Substitutions in a nanobody designed against YoeB

Target, the putative bacterial mRNA interferase YoeB: MSSVNWKVKLTPQAEKDLKHWKKTNQQIFKKCLQILKKLETEPTNLENTGHPEWLRGRLAGCMSRRITQADRCVYQVIEEDKIIKVLQMRFHYDDH

Starting binder, a nanobody (VHH) of 117 residues: EVQLVESGGGLVQTGGSLRLSCTASGSDVGSGFMGWYRQVPGTQYELVAGIVTSSYTLYEDSVKGRFTISRDNAKNTLYLQMNSLKPEDTGMYYCAGISLRSGETSWGQGTQVTVSS

The predicted pose of the binder on its target:
Amino acid sequence: MSSVNWKVKLTPQAEKDLKHWKKTNQQIFKKCLQILKKLETEPTNLENTGHPEWLRGRLAGCMSRRITQADRCVYQVIEEDKIIKVLQMRFHYDDH
Amino acid sequence: EVQLVESGGGLVQTGGSLRLSCTASGSDVGSGFMGWYRQVPGTQYELVAGIVTSSYTLYEDSVKGRFTISRDNAKNTLYLQMNSLKPEDTGMYYCAGISLRSGETSWGQGTQVTVSS
């Protein structure tokens, strides 16, 4: 794969989630920042932090990384444009 | 060892401008994240602005549109341009960086910003 950085963009919901952690838990906020930075270079590397995994069902084409036991970073991988669209950074997801 | 040095604070009138600078002693300091925090008297530290990725910069709502964060990688320097300053912006401003390699957070010593009415 190219060494070109991916463009990491946050949806309004993902930004709200990130700001929630900024206000309520600095350690979780720090973890969120680390994940976002890693997505810039290695968004699909399954050996990375947070136990990255591909999602199924209605979230096909998305991946997740663990933030806490209860919270996930869910992001869509848009390979053709080298864009990572972060959908949420709080709570668990439903990929039915 | 001092890894981050802030400058540019001072006394300014309401509506005025200041530009803060933060110079990192090495390229690994802040390689994962760099940002400006402030402590307004009687409150906890809050992130004012941060460069999260090359494509995403985070601002506290109260400063959005008035403050602009930027980084000069060649100089290992982070800037905060603060315009339309208000008395509520008064506080100690700290530069912070998170190393991508180690995950360690480094803090500067702070620079005082005082906005008079």

The site on YoeB combines a strand, Lys7 to Leu10, with helical residues from Glu15 to Glu40. It offers a hydrophobic patch, including Val8, Leu10, Phe29, Leu33 and Leu36, among lysines and glutamates. The starting binder meets the strand and both glutamates with CDR2, and Lys30 and Lys37 with CDR3, while CDR1 and the framework add further contacts. Numbering is sequential along each chain and follows no antibody scheme.

All structures and outcomes here come from prediction and may not match real binding. Each step modifies the reference, the best binder so far, and is compared with it.

In step 1, Y56H/G103T increases the binder's predicted affinity. In CDR2, His56 keeps the tyrosine's packing against target Leu10 and Glu15 and its hydrogen bond to Glu15, and adds contact with Lys9 and a hydrogen bond to the Leu10 backbone. The compact imidazole, with two ring nitrogens, may suit the space between strand and helix. Thr103 in CDR3 retains the glycine's backbone hydrogen bond to target Lys30. Nearby packing also shifts, with binder Phe33, Tyr37 and Val52 gaining contacts while Leu47 loses its own. The new bond suggests a role for His56, although the two substitutions are not separated. This variant becomes the reference.

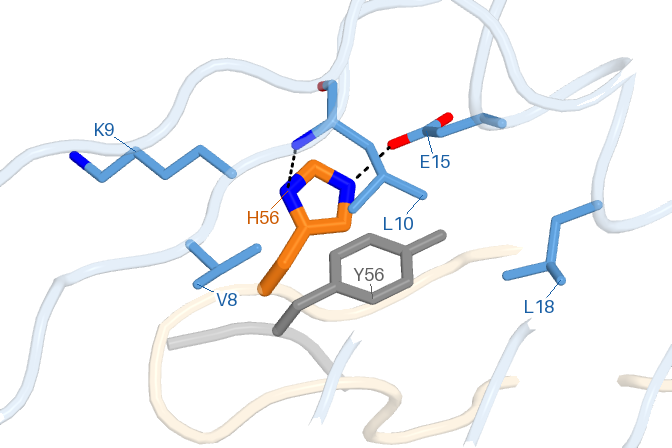
Y56H beside target Lys9, Leu10 and Glu15, with the old side chain in gray, the new one in orange and target residues in blue. Only one of the repeated predictions is pictured each time, with dashes for its possible hydrogen bonds; a bond that most other predictions lack is treated as absent in the text.

Step 2 tests T103S/E104D, and the computed result is essentially no difference in complex formation. Ser103 keeps the backbone bond to target Lys30 and adds a hydrogen bond to Gln34, while Asp104 gives up the glutamate's marginal contact with Lys30. These changes may be minor or may cancel. The reference stays.

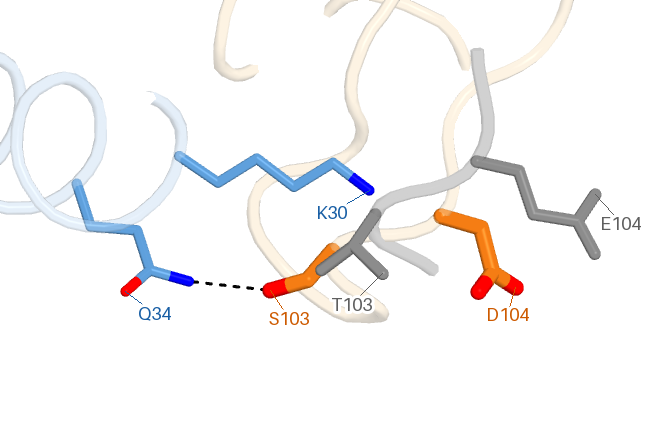
T103S/E104D with target Lys30 and Gln34.

In step 3, calculations indicate that H56Y/L100S disfavors complex formation. Restoring tyrosine removes the bond to the target's Leu10 backbone and the Lys9 contact, and reverses the packing shifts of step 1. In CDR3, Leu100 lies against target Gln34 and Lys37, whereas the short, polar serine makes no lasting contact. Either loss could explain the result, and the pair is dropped.

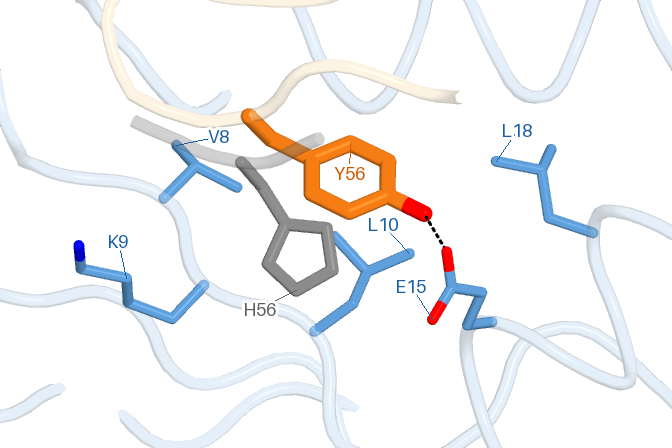
H56Y with target Lys9, Leu10 and Glu15.

Compared with the reference, the step 4 binder carrying S31T/T53I shows a predicted loss of affinity. Thr53 in CDR2 contacts target Val8 and Leu36 and hydrogen bonds to the Val8 backbone. Isoleucine cannot form that side-chain bond and lies instead against Leu33, Leu36, Lys37 and Glu40, while binder Ser55 loses target Lys7. In CDR1, Thr31 loses the serine's faint contact with Lys37. Added helix packing apparently fails to compensate for release of the strand, and neither substitution is kept.

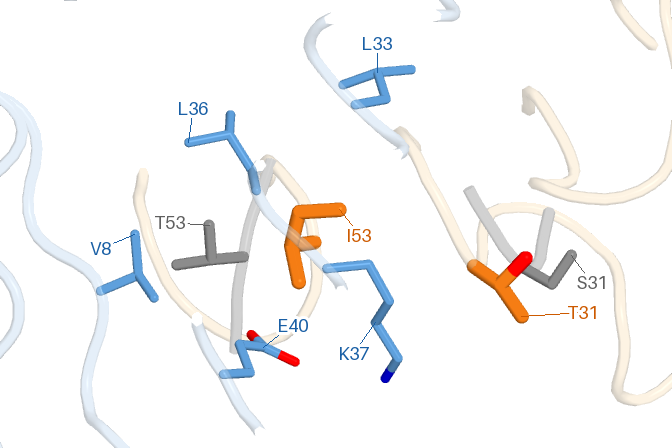
S31T/T53I with target Val8, Leu33, Leu36, Lys37 and Glu40.

In step 5, T53V/Y59S sharply decreases predicted affinity and is not retained. Valine resembles threonine in shape but lacks its hydroxyl, and it too leaves target Val8 for Leu36, Lys37 and Glu40. Binder Ser55 and His56 lose the strand's Lys7 and Lys9, respectively. Ser59 preserves the backbone bond to target Lys19. The pattern again implicates the Thr53 hydroxyl, although removing the Tyr59 ring may contribute in ways the contacts do not reveal.

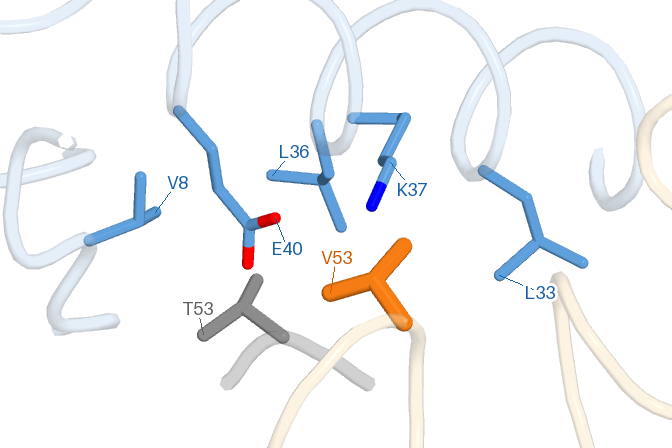
T53V with target Val8, Leu36, Lys37 and Glu40.

For T53W/T103E in step 6, the computed consequence is a large loss in complex formation. No reliable binding arrangement emerges, so new contacts cannot be assigned. Tryptophan is probably too large for the threonine's place between target Val8 and Leu36, but the effect of the new charge at binder position 103 cannot be separated. The reference is unchanged.

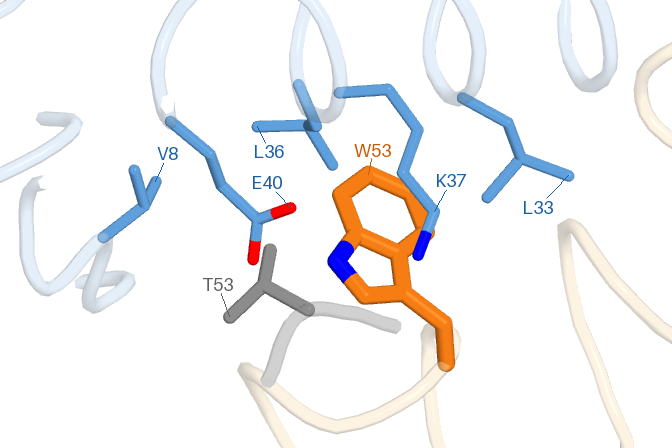
T53W laid onto the reference pose, with target Val8, Leu33, Leu36 and Glu40.

In step 7, modelling indicates that I98L/L100D disfavors the complex. Ile98 in CDR3 rests on target Phe29 and Lys30, but its differently branched isomer only grazes Lys30. Asp100 loses Gln34 and scarcely reaches Lys37, forming no salt bridge despite the opposite charge. Both positions appear to depend on nonpolar fit, and the pair is discarded.

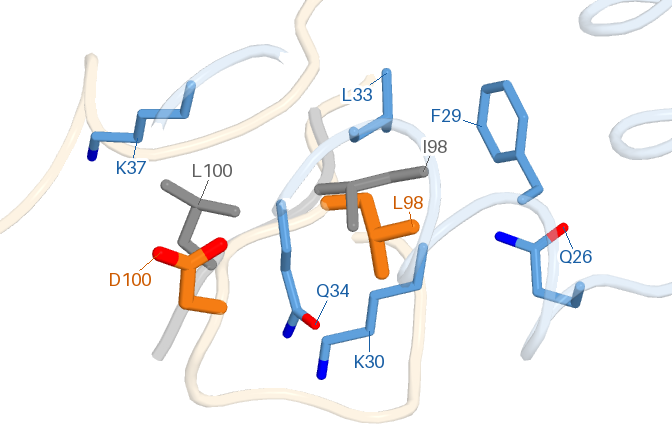
I98L/L100D with target Phe29, Lys30, Gln34 and Lys37.

Relative to the reference, T53F/T105L in step 8 shows a large drop in predicted affinity and is set aside. The model cannot place this binder with confidence. Thr105 has only marginal contact with target Gln26 and Lys30, so the likelier cause is an aromatic ring replacing the small, hydrogen-bonding Thr53.

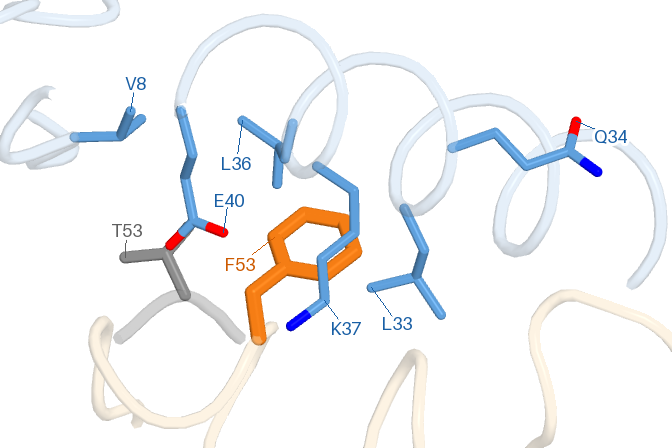
T53F laid onto the reference pose, with target Val8, Leu33, Leu36 and Lys37.

In step 9, T53Y/L58H greatly lowers predicted affinity and is also dropped. Again there is no dependable pose. Tyrosine has a hydroxyl, but presumably holds it too far out to reproduce the threonine's bond to target Val8. Replacing Leu58, which lies against target Glu15 and Lys19, may add to the loss.

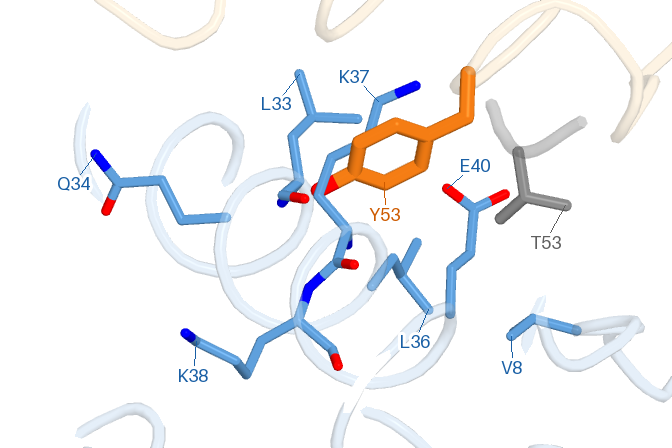
T53Y laid onto the reference pose, with target Val8, Leu33, Leu36 and Lys37.

Step 10 introduces L100N/T105R, with a large computed loss in complex formation. The binder adopts a different pose, in which Asn100 contacts target Ile78, Asp81, Ile83 and Lys85, and Arg105 bonds to the backbone of target Arg58 and Ala60. Losing the leucine's packing while bringing a positive charge near target Lys30 may destabilize the original arrangement. The reference stays.

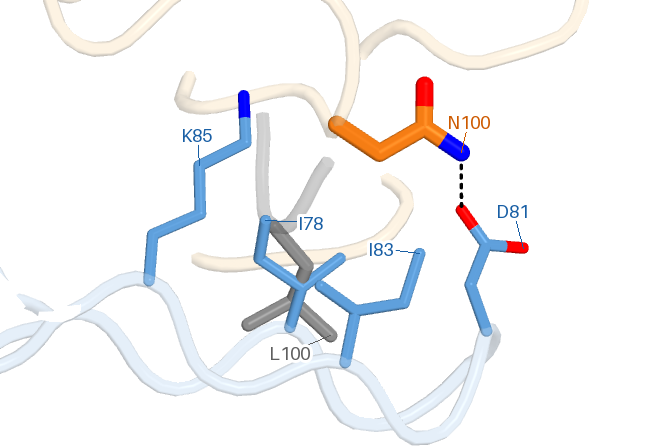
L100N with the earlier binder laid onto the new pose, beside target Ile78, Asp81, Ile83 and Lys85.

In step 11, calculations indicate that T57A/T103S favors complex formation. Ala57, like the threonine, only brushes target Glu15, and Ser103 keeps the backbone bond to Lys30, so the contacts do not explain the gain. Because T103S was neutral alongside E104D, T57A may be responsible, unless E104D masked a benefit. Both substitutions enter the reference.

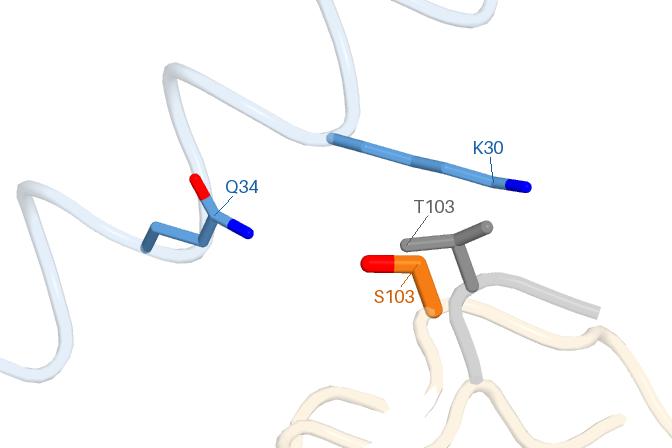
T103S with target Lys30 and Gln34.

Against this reference, the step 12 binder carrying I98D/E104D shows lower predicted affinity. Asp98 reduces the isoleucine's packing on target Lys30 to a slight touch. Asp104 gains only marginal contact with that lysine, and binder Ser102 adds a backbone bond to it. These additions apparently do not replace the nonpolar contact, and the pair is not kept.

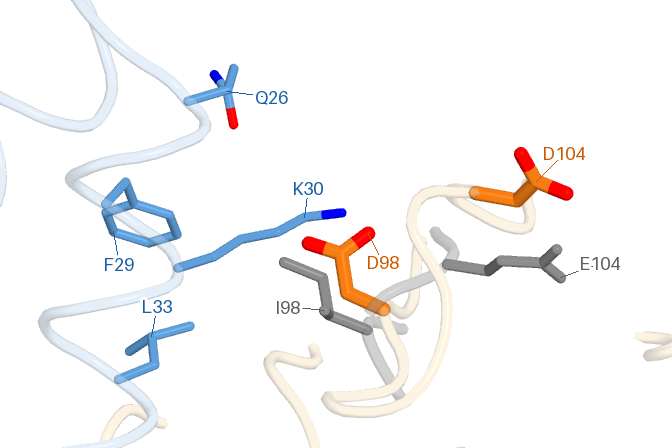
I98D/E104D with target Phe29, Lys30 and Leu33.

In step 13, L100G/E104D decreases predicted affinity. Glycine removes the side chain that covers target Gln34 and Lys37 and may also loosen CDR3. Position 104 has no sustained target contact with either acid, which points to the loss of Leu100 as the probable cause. The reference is retained.

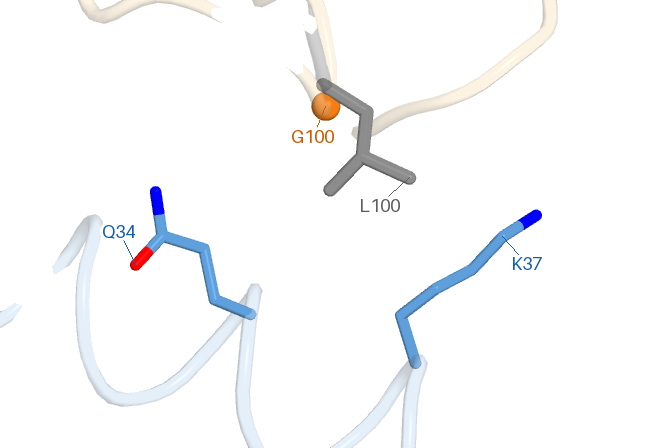
L100G with target Gln34 and Lys37.

For I98D/L100G in step 14, the computed consequence is a loss in complex formation. Here Asp98 does form a salt bridge with target Lys30, but Gly100 again has no steady contact. An ion pair, probably exposed to solvent, seems a poor exchange for two aliphatic side chains, and the variant is discarded.

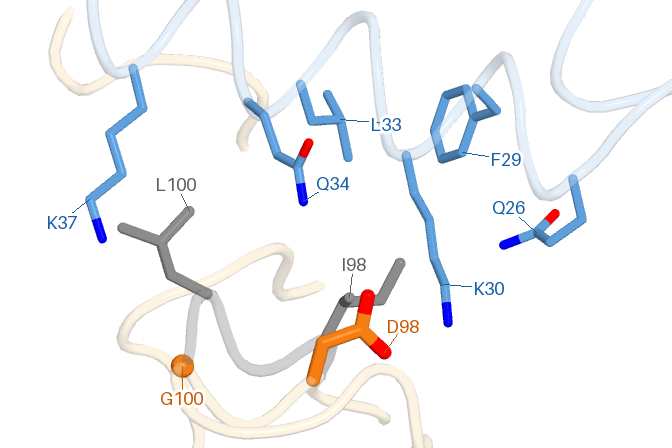
I98D/L100G with target Lys30, Gln34 and Lys37.

In step 15, modelling indicates that S55R/A57V disfavors the complex. Ser55 lies against target Lys7 and Lys9, whereas arginine keeps only Lys7 and places a like charge beside it. Val57 remains at the margin of target Glu15, and binder His56 loses its packing on Lys9 and Glu15. Repulsion, perhaps with crowding from the valine, may displace CDR2. Neither substitution is carried forward.

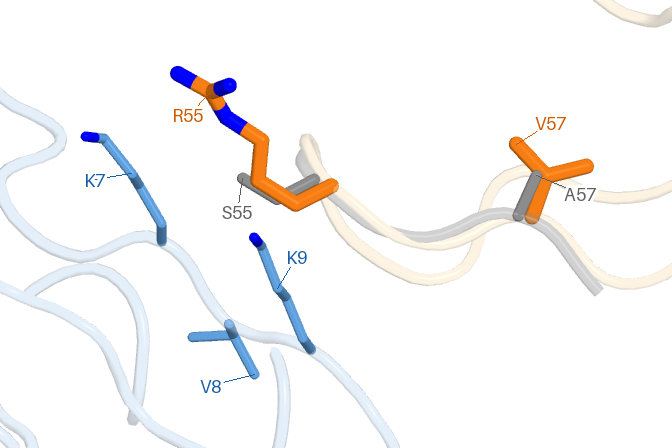
S55R/A57V with target Lys7, Val8 and Lys9.

Compared with the reference, the step 16 binder carrying G30F/M34P shows a gain in predicted affinity. Neither CDR1 position has stable contact with the target before or after. Elsewhere, binder Phe33 gains target Lys22, Val52 exchanges Leu33 for Leu10, and Thr53 loses Leu36. Replacing glycine and introducing proline may reshape or stiffen the loop, but the contacts do not establish the cause. Both substitutions are kept.

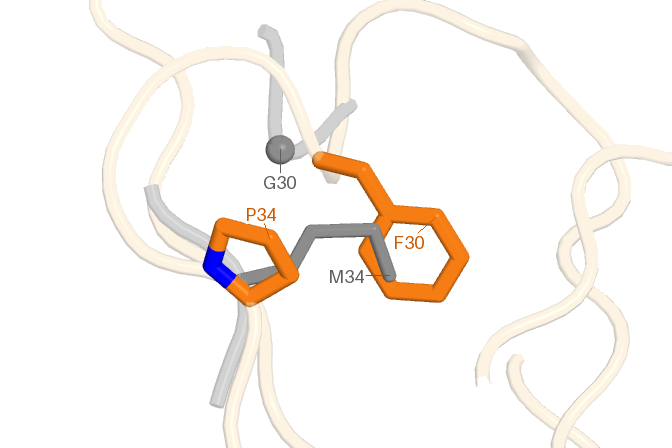
G30F/M34P, with no target residue close enough to be drawn.

The step 16 variant is the best overall. It differs from the start by G30F/M34P/Y56H/T57A/G103S, has a confidently modelled interface and is predicted to bind far better.

Final binder: EVQLVESGGGLVQTGGSLRLSCTASGSDVFSGFPGWYRQVPGTQYELVAGIVTSSHALYEDSVKGRFTISRDNAKNTLYLQMNSLKPEDTGMYYCAGISLRSSETSWGQGTQVTVSS

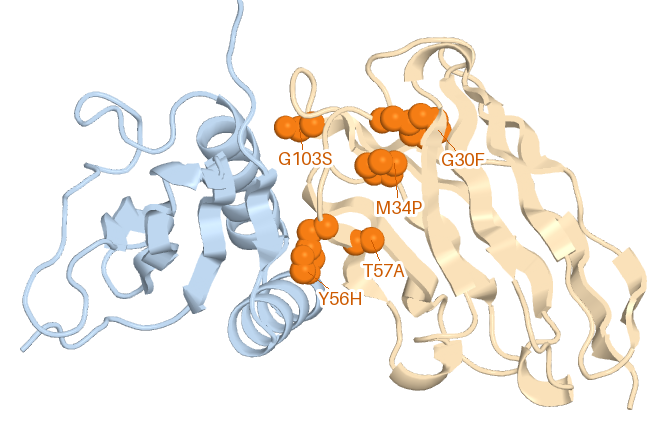
The final complex, with the target in pale blue, the binder in pale orange and the side chains that differ from the start as orange spheres.

Because every step pairs two substitutions, individual preferences remain inferences. The predictions favor a CDR2 that holds the target strand through compact polar side chains, with Thr53 bonding to the Val8 backbone and His56 to the Leu10 backbone and Glu15. In CDR3 they favor aliphatic packing, with Ile98 on target Phe29 and Leu100 across Leu33, Gln34 and Lys37. Position 103 bonds to Lys30 through its backbone and accepts a small side chain. Binder Phe33, Val52 and Leu58 supply further packing, Ser54 bonds to target Glu40 and Tyr37 to Lys22, while Phe30, Pro34 and Ala57 may help indirectly. The predictions argue against nonpolar or aromatic replacements for Thr53, against polar residues or glycine at 100, against aspartate or leucine at 98, and against arginine at 55 or 105 near the target's lysines.